# Building a nanobody interface on a Streptomyces peptidoglycan-binding domain protein

This site asks one small surface to satisfy several kinds of chemistry at once. The target is a peptidoglycan-binding domain-containing protein from Streptomyces. The face in question combines a greasy patch, shared between a helix and a neighboring loop, with scattered basic side chains, a few acidic ones, and a loop whose exposed backbone wants hydrogen-bonding partners. A binder has to bury oil against oil, pair each charge with its opposite, and still follow the loop closely.

The binder is a nanobody, a single antibody domain that reaches its target mostly through three loops, CDR1, CDR2 and CDR3. No measured affinities support anything below: the structures and the outcomes are all computed, so every verdict on binding is a prediction. Residues are numbered sequentially along each chain as shown.

Target sequence: MSAVLACGVAVSPSAGAAVRPTCNTTKAVSVTSGHSVTVPAYGSSKNSTCKLVLNRSTENPAVKALQRSLKNCEGYSYLDVDGFYGPQTYLAVEALQKKYKLDPDGIYGPNTRDSMKHYSSTLGCARL

Starting nanobody sequence: QVQLQESGGGLVQAGGSLRLSCAASGTISNIYFMGWYRQAPGKERELVAGITTDDTTLYADSVKGRFTISRDNAKNTVYLQMNSLKPEDTAVYYCAVKNPEYEGRGDGESYWGQGTQVTVSS

Computed backbone of the complex, before any changes:
């Protein structure tokens, strides 16, 4: 007897429980012909809808990209590009969010990504 | 929604100590950051100290070595031990709780206490 019909019910996460992954890589995003900015991204698909939060225990290339943009494009010249989202990075993101009239929560995510300028080795700085 | 209950503020002489407490209740499964901000008259609200669920701590330079943040996971409570208090520490202290999984006008959702007055007399 071969009963091969299996109806799996996919359990969708609730809308109020959606989880953004932590950025762990970078993505080059085209901003004009021949030029790109480098933004934090997640996974092999390089999904730039991801977050970065205070975390001093893990060096992260996505954090390096954020720090480079904050340092070179947003005026936080005192920042080290060390890959650790430490107190100085948290305070810089919080200040940046105030500047762009976002809630100053110190969390890098899609709203901060879309508001800030990002570093380009060939163009300088641009927004998405 | 998260509800915050603050306690521990008051009047103290310079050089003294206070301990602030903030208990979180409600929908707390997504709380990532608990911390303290302060606001003196005529000044912007500023970070004092914060702690994450993985025990990463953050302190303003002005309080390092004098203030210690800690938390009790079983009670969802954050504490701020404030030693060697100075008149410059006089402010309303606000508990803050942040959830990186919900968006407002930033990239997470922030919940704030009503504030507790700390007054340090010389």
């Amino acid at each position: 007897m071969s009963a091969v019909l299996a109806c799996g019910v996919a359990v969708s996460p609730s809308a109020g429980a959606a989880v953004r992954p932590t950025c762990n890589t970078t993505k080059a995003v085209s901003v004009t012909s021949g030029h790109s900015v480098t933004v934090p991204a997640y996974g092999s698909s390089k999904n730039s809808t991801c977050k970065l939060v205070l975390n001093r225990s893990t060096e992260n290339p996505a954090v390096k990209a954020l720090q480079r943009s904050l340092k070179n494009c947003e005026g936080y010249s005192y920042l080290d590009v060390d890959g650790f989202y430490g107190p100085q990075t948290y305070l810089a993101v919080e200040a940046l969010q105030k500047k762009y009239k976002l809630d100053p929560d110190g969390i890098y995510g899609p709203n901060t990504r879309d508001s800030m300028k990002h570093y380009s080795s060939t163009l300088g700085c641009a927004r998405l | 929604q998260v509800q915050l209950q603050e306690s521990g503020g008051g009047l103290v002489q310079a050089g003294g100590s206070l301990r602030l407490s903030c208990a979180a209740s409600g929908t707390i499964s997504n709380i990532y950051f608990m911390g303290w901000y302060r606001q003196a008259p005529g000044k912007e609200r500023e970070l004092v100290a914060g702690i994450t669920t993985d025990d990463t701590t953050l302190y303003a330079d002005s309080v390092k070595g004098r203030f210690t943040i800690s938390r009790d996971n079983a009670k969802n409570t954050v504490y701020l031990q404030m030693n060697s208090l100075k008149p410059e520490d006089t402010a309303v202290y606000y508990c803050a709780v942040k959830n990186p999984e919900y968006e407002g006008r930033g990239d997470g959702e922030s919940y704030w206490g009503q504030g507790t007055q700390v007054t340090v007399s010389s």

In the starting model, CDR2 covers the greasy patch: binder Leu58 packs on target Leu54, Pro87 and Tyr90. Binder Lys98 pairs with target Glu94, while binder Asp107, deep in CDR3, hydrogen-bonds along the target loop from Asp105 to Thr112. This design is the first parent, and each mutant is compared with the parent of its moment.

## Pro100Lys + Gly108His

Both swaps fall in CDR3, one near its start and one near its end. The mutant is predicted to bind far more weakly, so the parent stays. In the parent, Pro100 makes a backbone hydrogen bond to target Arg20 and packs on Lys51 and Ile107, while Gly108 makes a backbone hydrogen bond to Asp105. The mutant has no reliably placed interface at either position. Lysine at 100 probably suffers from bringing positive charge toward target Arg20 and Lys51, though the pair leaves each swap's share unknown.

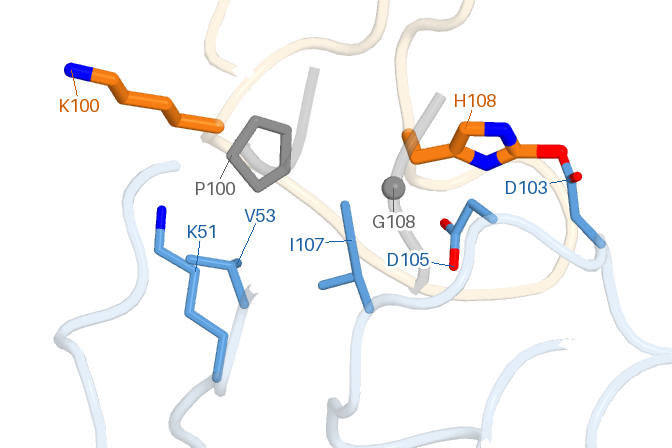
Close-up of Pro100Lys and Gly108His, with the old side chains gray, the new ones orange, and target residues including Lys51, Asp105 and Ile107 blue. These views use one predicted model apiece and draw its polar contacts as dashes; the text counts only contacts that most of the models share.

## Phe33Tyr + Asp107Ala

One swap adds a hydroxyl group to a CDR1 aromatic; the other trims a CDR3 acid to a methyl group. Predicted affinity decreases sharply, and the parent is kept. Phe33 only grazes target Tyr90, but Asp107 is a hub: its side chain hydrogen-bonds to Thr112 and to the backbone of Gly109, Asn111 and Thr112, and its own backbone bonds to Arg20 and Asp105. The model loses confidence in how the mutant docks. Alanine cannot make the side-chain hydrogen bonds of aspartate, which is a likely reason, although Phe33Tyr is not tested separately.

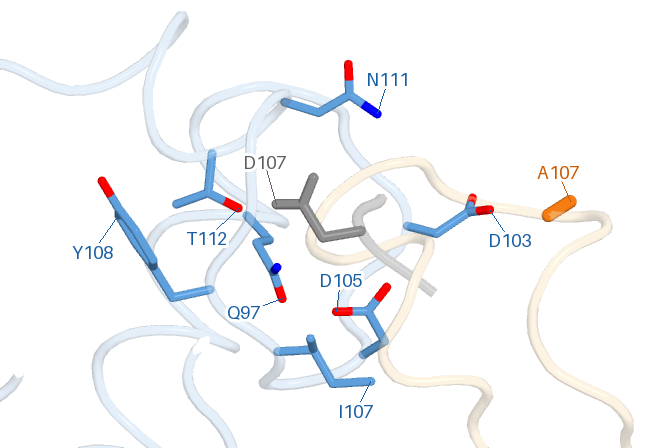
Close-up of Asp107Ala, with the variant laid onto the earlier design's pose, near target Asp105, Tyr108, Asn111 and Thr112.

## Arg105Met + Ser110Tyr

Here a CDR3 arginine becomes a greasy methionine, and a small serine further along becomes a large tyrosine. The mutant comes out far behind in the prediction and is set aside. Arg105 uses its side chain to hydrogen-bond to the backbone of target Lys101, and its backbone pairs with that of Asp103; Ser110 has only a glancing contact with Asp105. Neither new residue gets a trustworthy position. Tyrosine's bulk may be hard to fit where serine sits so near the target, but the two effects cannot be separated.

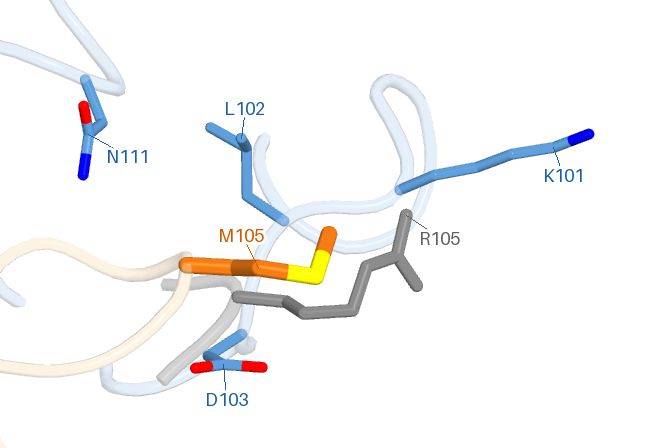
Close-up of Arg105Met, with target Lys101, Leu102, Asp103 and Asn111.

## Glu101Tyr + Glu103Asp

These swaps alter two acids in the middle of CDR3. Predicted affinity is essentially unchanged, so the parent remains in place. Glu101 starts with a salt bridge to target Lys51, a hydrogen bond to the backbone of Arg20 and packing on Val19. Tyr101 gives up the polar contacts and packs on Ala17 and Val19 instead. At 103, a slight touch on Arg20 and Asn111 becomes a slight touch on Ala17. Elsewhere, Arg105 loses its bonds to Lys101 and Asp103, while Lys98 gains one to the backbone of Pro104. A plausible reading is that aromatic packing on small greasy residues offsets the lost charge pairing.

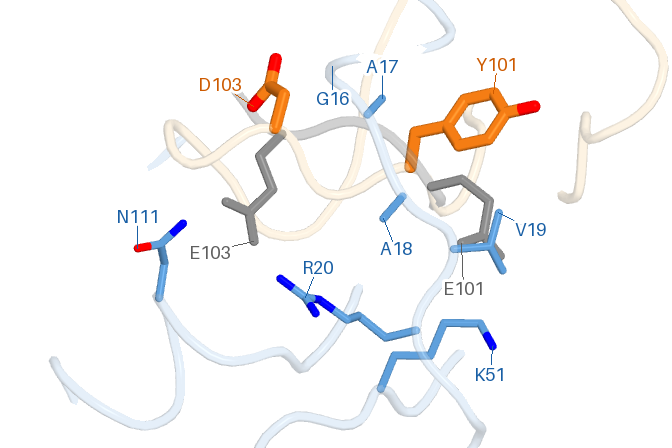
Close-up of Glu101Tyr and Glu103Asp, with target Ala17, Val19, Arg20 and Lys51 among the residues drawn.

## Tyr32Thr + Pro100Leu

A CDR1 aromatic shrinks to threonine while the CDR3 proline becomes leucine. The mutant is predicted to bind far worse, and the parent carries on. Tyr32 packs on target Val53; Pro100 has its backbone bond to Arg20 and its packing on Lys51 and Ile107. None of this survives in a dependable model. Threonine is probably too small to cover Val53 as tyrosine does, but the result cannot be assigned to position 32 or position 100 alone.

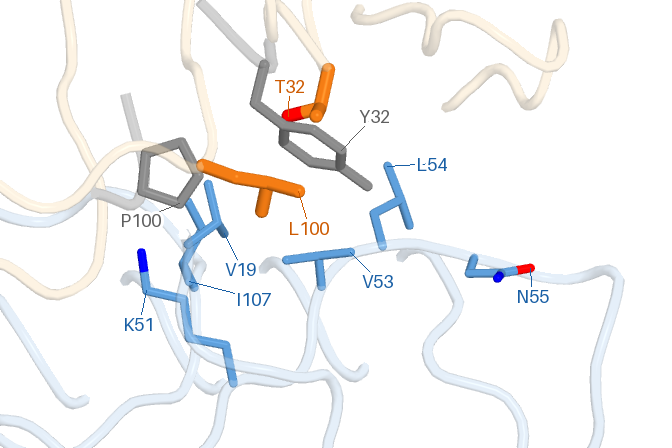
Close-up of Tyr32Thr and Pro100Leu, with target Val19, Lys51, Val53 and Ile107 among the residues drawn.

## Tyr32Met + Glu101Lys

Position 32 now receives a long, flexible greasy side chain, and the acid at 101 becomes a base. This combination is predicted to diminish binding, though less drastically than the previous one, and the parent holds. Met32 still packs on target Val53. Lys101 keeps only a backbone hydrogen bond to Arg20, losing the salt bridge to Lys51 and the packing on Val19, and Leu58 no longer packs on Leu54. The likely problem is like charge: lysine at 101 faces a basic part of the target. Tyr32Met may contribute too.

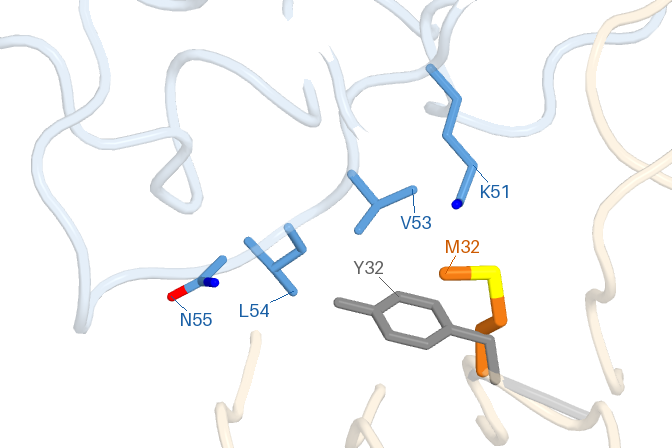
Close-up of Tyr32Met, with target Lys51, Val53, Leu54 and Asn55.

## Asp55Gly + Thr56Ile

Two neighbors in CDR2 change: an acid loses its side chain, and threonine becomes isoleucine. The mutant is predicted to bind more tightly and becomes the parent. Asp55 had no lasting contact, whereas Gly55 makes a backbone hydrogen bond to target Arg56. Ile56 keeps threonine's packing on Leu54 and Arg56 and adds Asn55. Nearby, Asp54 gains contacts with Arg56, and Tyr32 now reaches Leu54. Arg105 loses its bonds to Lys101 and Asp103, and Asp107 its packing on Pro110, so the gain is not free. Isoleucine is greasier than threonine, which probably suits Leu54, but the swaps share the credit.

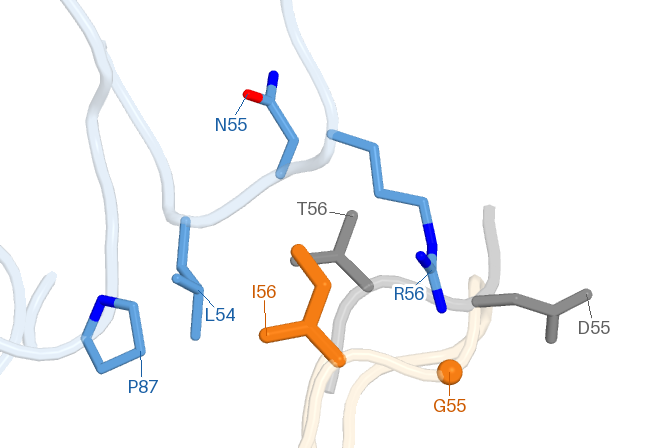
Close-up of Asp55Gly and Thr56Ile, with target Leu54, Asn55, Arg56 and Pro87.

## Asp54Glu + Leu58Arg

Still in CDR2, one swap lengthens an acid and the other replaces a greasy leucine with arginine. Predicted affinity falls steeply, leaving the parent as it was. Asp54 packs on target Arg56 and makes a backbone hydrogen bond to it; Leu58 packs on Leu54, Pro87 and Tyr90. The mutant yields no convincing arrangement of either residue. Putting a charged side chain against the greasy patch is the likelier fault, though Asp54Glu could also play a part.

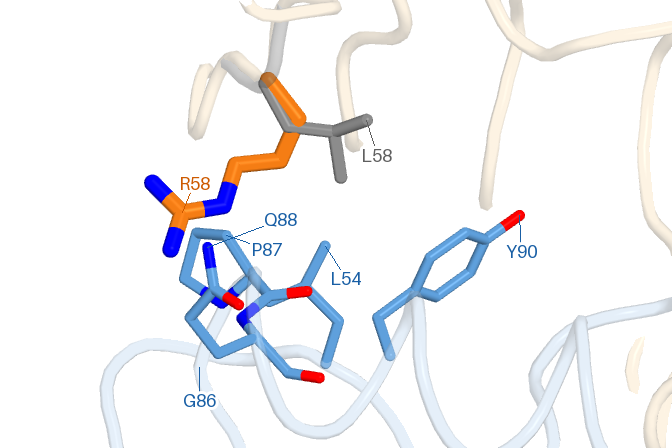
Close-up of Leu58Arg, with the variant laid onto the earlier design's pose, near target Leu54, Pro87 and Tyr90.

## Asn99Leu + Asp107Glu

Both swaps lie in CDR3; at 107 the charge stays and the side chain grows by one carbon. The mutant comes out far behind in the prediction, and the parent persists. Position 99 brushes target Ile107 before and after. Glu107 retains hydrogen bonds to Thr112 and to the backbone of Asn111, but loses the side-chain bond to the backbone of Gly109 and its own backbone bonds to Arg20 and Asp105. The longer acid probably fits this crowded spot less well, with the effect of Asn99Leu left open.

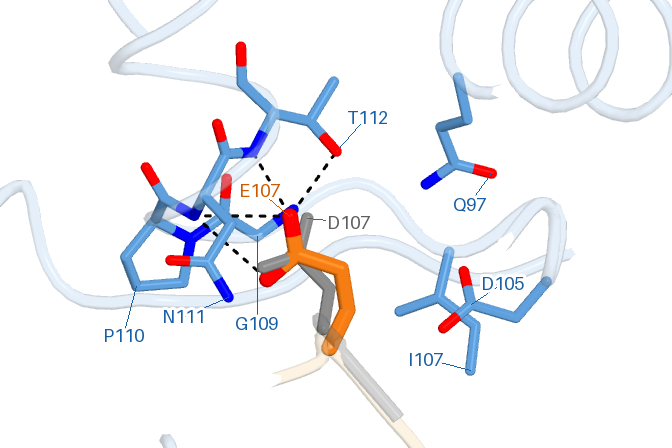
Close-up of Asp107Glu, with target Asp105, Gly109, Asn111 and Thr112 among the residues drawn.

## Glu101Ile + Gly108Asp

A CDR3 acid becomes greasy, and a glycine further along becomes an acid. Binding is predicted to be much weaker, so the parent is retained. Glu101 packs on target Val19 and forms a salt bridge with Lys51; Gly108 makes a backbone hydrogen bond to Asp105. Both contacts disappear into an uncertain model. An aspartate at 108 would sit near target Asp105, where like charges should repel, but the pair does not isolate that effect.

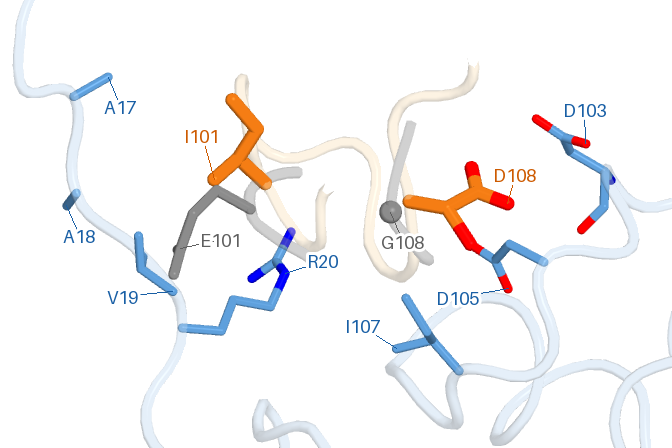
Close-up of Glu101Ile and Gly108Asp, with target Val19, Arg20, Asp103 and Asp105 among the residues drawn.

## Gly55Ala + Gly108Pro

Two glycines are replaced, one in CDR2 by alanine and one in CDR3 by proline. The mutant is predicted to bind far more weakly, and the parent does not change. Ala55 preserves the backbone hydrogen bond to target Arg56. Pro108 loses the one to Asp105, and the whole pose shifts: Lys98 gives up its hydrogen bond to Tyr90 and salt bridge with Glu94, and Tyr37 its bond to Glu94. Proline restricts the backbone where glycine leaves it free, a probable cause of the shift, although Gly55Ala is not cleared.

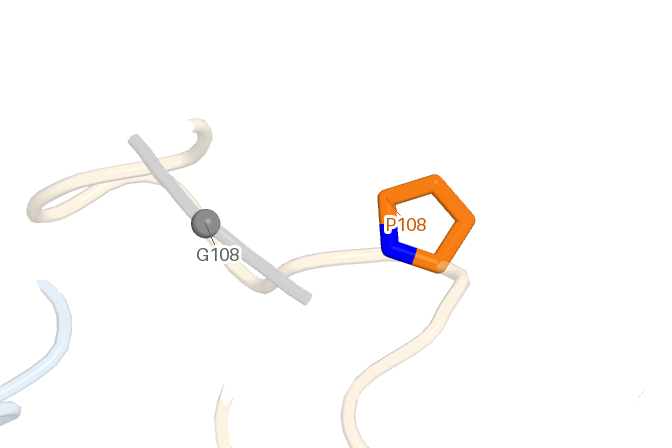
Close-up of Gly108Pro, with the old binder laid onto the new pose and no target residue close enough to be drawn.

## Tyr102Pro

This single swap replaces an aromatic in the middle of CDR3 with proline. It comes out ahead in the prediction and becomes the parent. The contacts do not explain why: Tyr102 packs on target Arg20, and Pro102 has no lasting contact in its place. Proline may help by stiffening the loop before it binds, but that is only an inference.

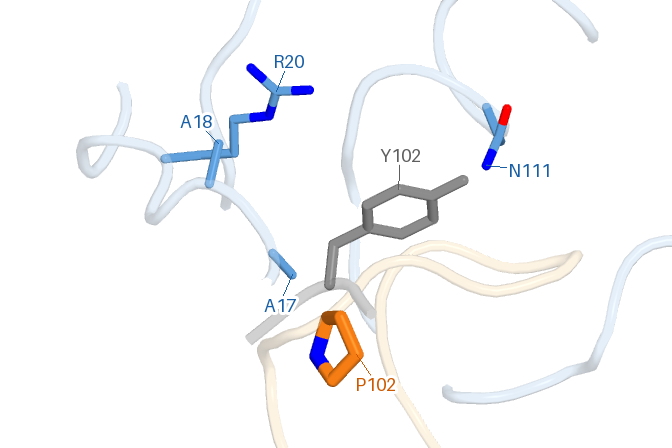
Close-up of Tyr102Pro, with target Ala17, Ala18, Arg20 and Asn111.

## Glu103Asp

A swap seen earlier in company now stands alone, shortening a CDR3 acid by one carbon. Predicted affinity decreases, and the parent is unchanged. In this parent, Glu103 packs on target Arg20 and Lys51 and forms salt bridges with both; Asp103 holds none of these contacts. The shorter side chain probably cannot reach the two bases. In the earlier parent, where Glu103 barely met the target, there was less to lose.

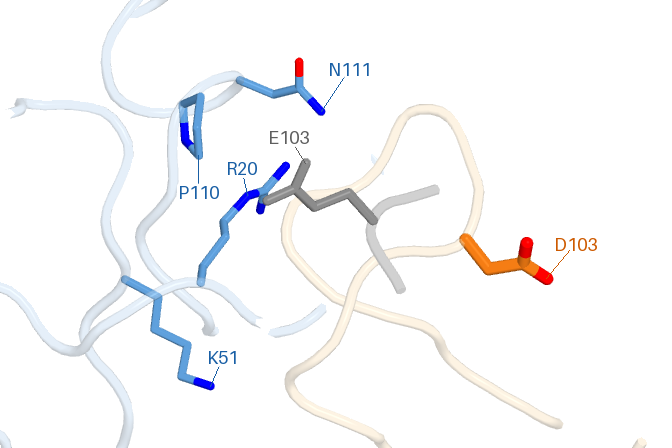
Close-up of Glu103Asp, with target Arg20, Lys51, Pro110 and Asn111.

## Arg105Leu + Asp107Gly

These two CDR3 swaps remove one charged side chain of each sign. The mutant is predicted to bind far worse, so the parent stays. Arg105 hydrogen-bonds to the backbone of target Lys101 and packs on Asp103, while Asp107 again holds the loop from Asp105 to Thr112. Neither set of contacts is recovered with any certainty. Glycine has no side chain with which to replace aspartate's hydrogen bonds, the probable main loss, but Arg105Leu may add to it.

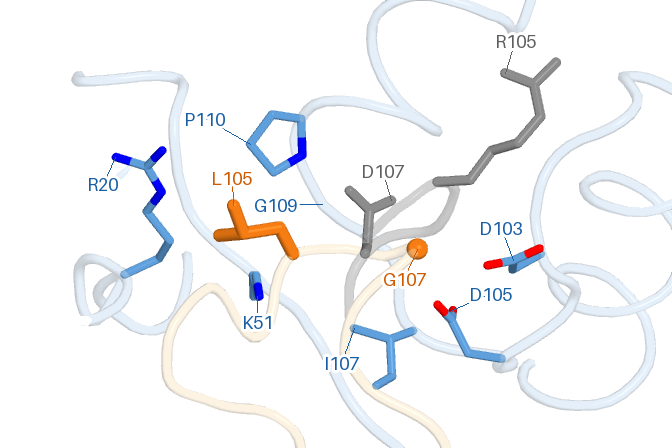
Close-up of Arg105Leu and Asp107Gly, with the variant laid onto the earlier design's pose, near target Asp103, Asp105, Ile107 and Gly109.

## Glu109Thr + Ser110Thr

Two adjacent residues near the end of CDR3 both become threonine. The prediction shows no meaningful difference, and the parent is kept. Position 109 has no lasting target contact before or after, and position 110 makes the same faint contact with target Asp105. With so little changed at the interface, a flat result is unsurprising.

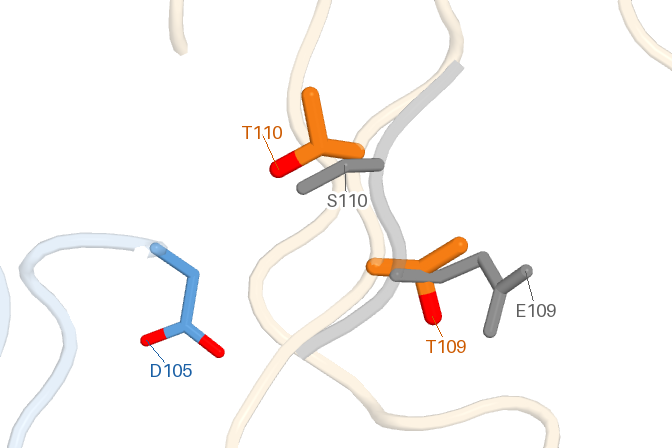
Close-up of Glu109Thr and Ser110Thr, with target Asp105.

## Pro100Leu + Glu109Thr

Leucine returns at 100, now with Tyr32 intact, alongside threonine at 109. The mutant is predicted to boost binding and becomes the parent. Pro100 had a backbone hydrogen bond to target Lys51; Leu100 packs on Val19 and Lys51. Thr109 only skims Asp103 and Asp105. Asn30 now packs on Val19, and Tyr32 hydrogen-bonds to the backbone of Asp105, while Glu101 loses its salt bridge to Lys51 and its bond to the backbone of Arg20. Leucine's greasy contact with Val19 plausibly helps, but the swaps were not separated.

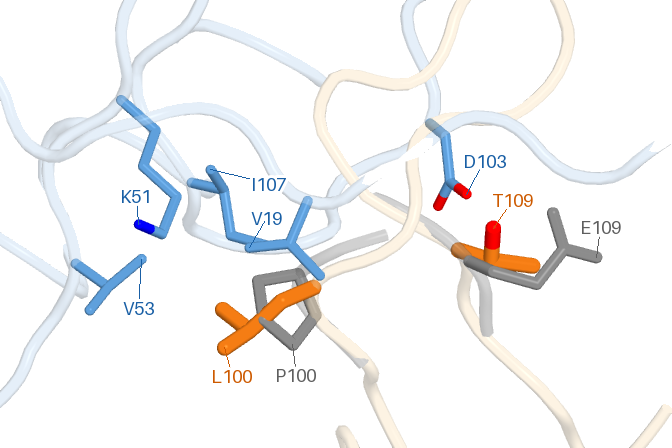
Close-up of Pro100Leu and Glu109Thr, with target Val19, Lys51, Val53, Asp103 and Ile107.

## The best design overall

The last mutant is the best of the run, with a predicted affinity far better than that of the starting nanobody. It carries Asp55Gly, Thr56Ile, Pro100Leu, Tyr102Pro and Glu109Thr.

Best nanobody sequence: QVQLQESGGGLVQAGGSLRLSCAASGTISNIYFMGWYRQAPGKERELVAGITTDGITLYADSVKGRFTISRDNAKNTVYLQMNSLKPEDTAVYYCAVKNLEPEGRGDGTSYWGQGTQVTVSS

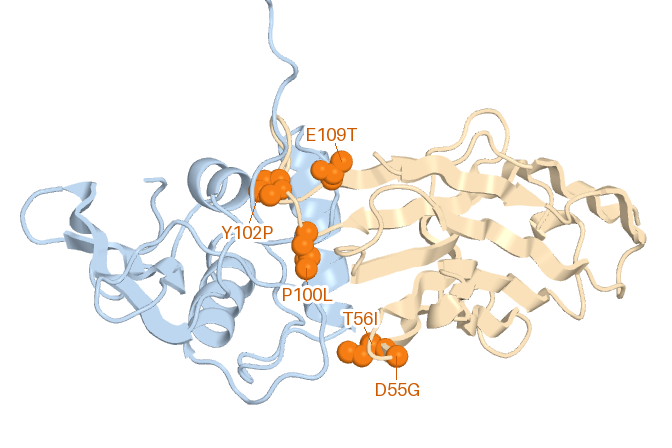
The whole final complex, with the target pale blue, the binder pale orange, and the side chains that differ from the start shown as orange spheres.

## What this target wants from a binder

The predictions favor a greasy CDR2. Leu58 and Ile56 cover target Leu54, Pro87 and Tyr90, and this patch looks like a poor place for charge. Beside them, Gly55 bonds through its backbone to target Arg56, and Asp54 supplies an acid for that base. In CDR1, an aromatic at 32 is the safer choice: both replacements fared worse, though each came with a partner.

At the start of CDR3, Lys98 meets target Tyr90 and Glu94, with Tyr37 alongside. Neither was swapped, so their importance is inferred from their contacts. Position 100 can take leucine against Val19, but its two trials disagree, so its surroundings matter. Lysine at 100 or 101 is best avoided near Arg20 and Lys51. Proline at 102 is the one gain credited to a single swap. Glutamate at 103 beats aspartate when it reaches those bases, yet the best design does not rely on that contact.

Aspartate at 107 is the most consistent demand. Alanine, glutamate and glycine all come with large predicted losses, always in pairs. Glycine at 108 shows the same pattern against histidine, aspartate and proline. Arg105 remains unresolved, and positions 109 and 110 seem to tolerate threonine. Overall, the predictions favor oil over the helix patch, acids toward the bases, and a compact, correctly sized acid where the target loop offers its backbone.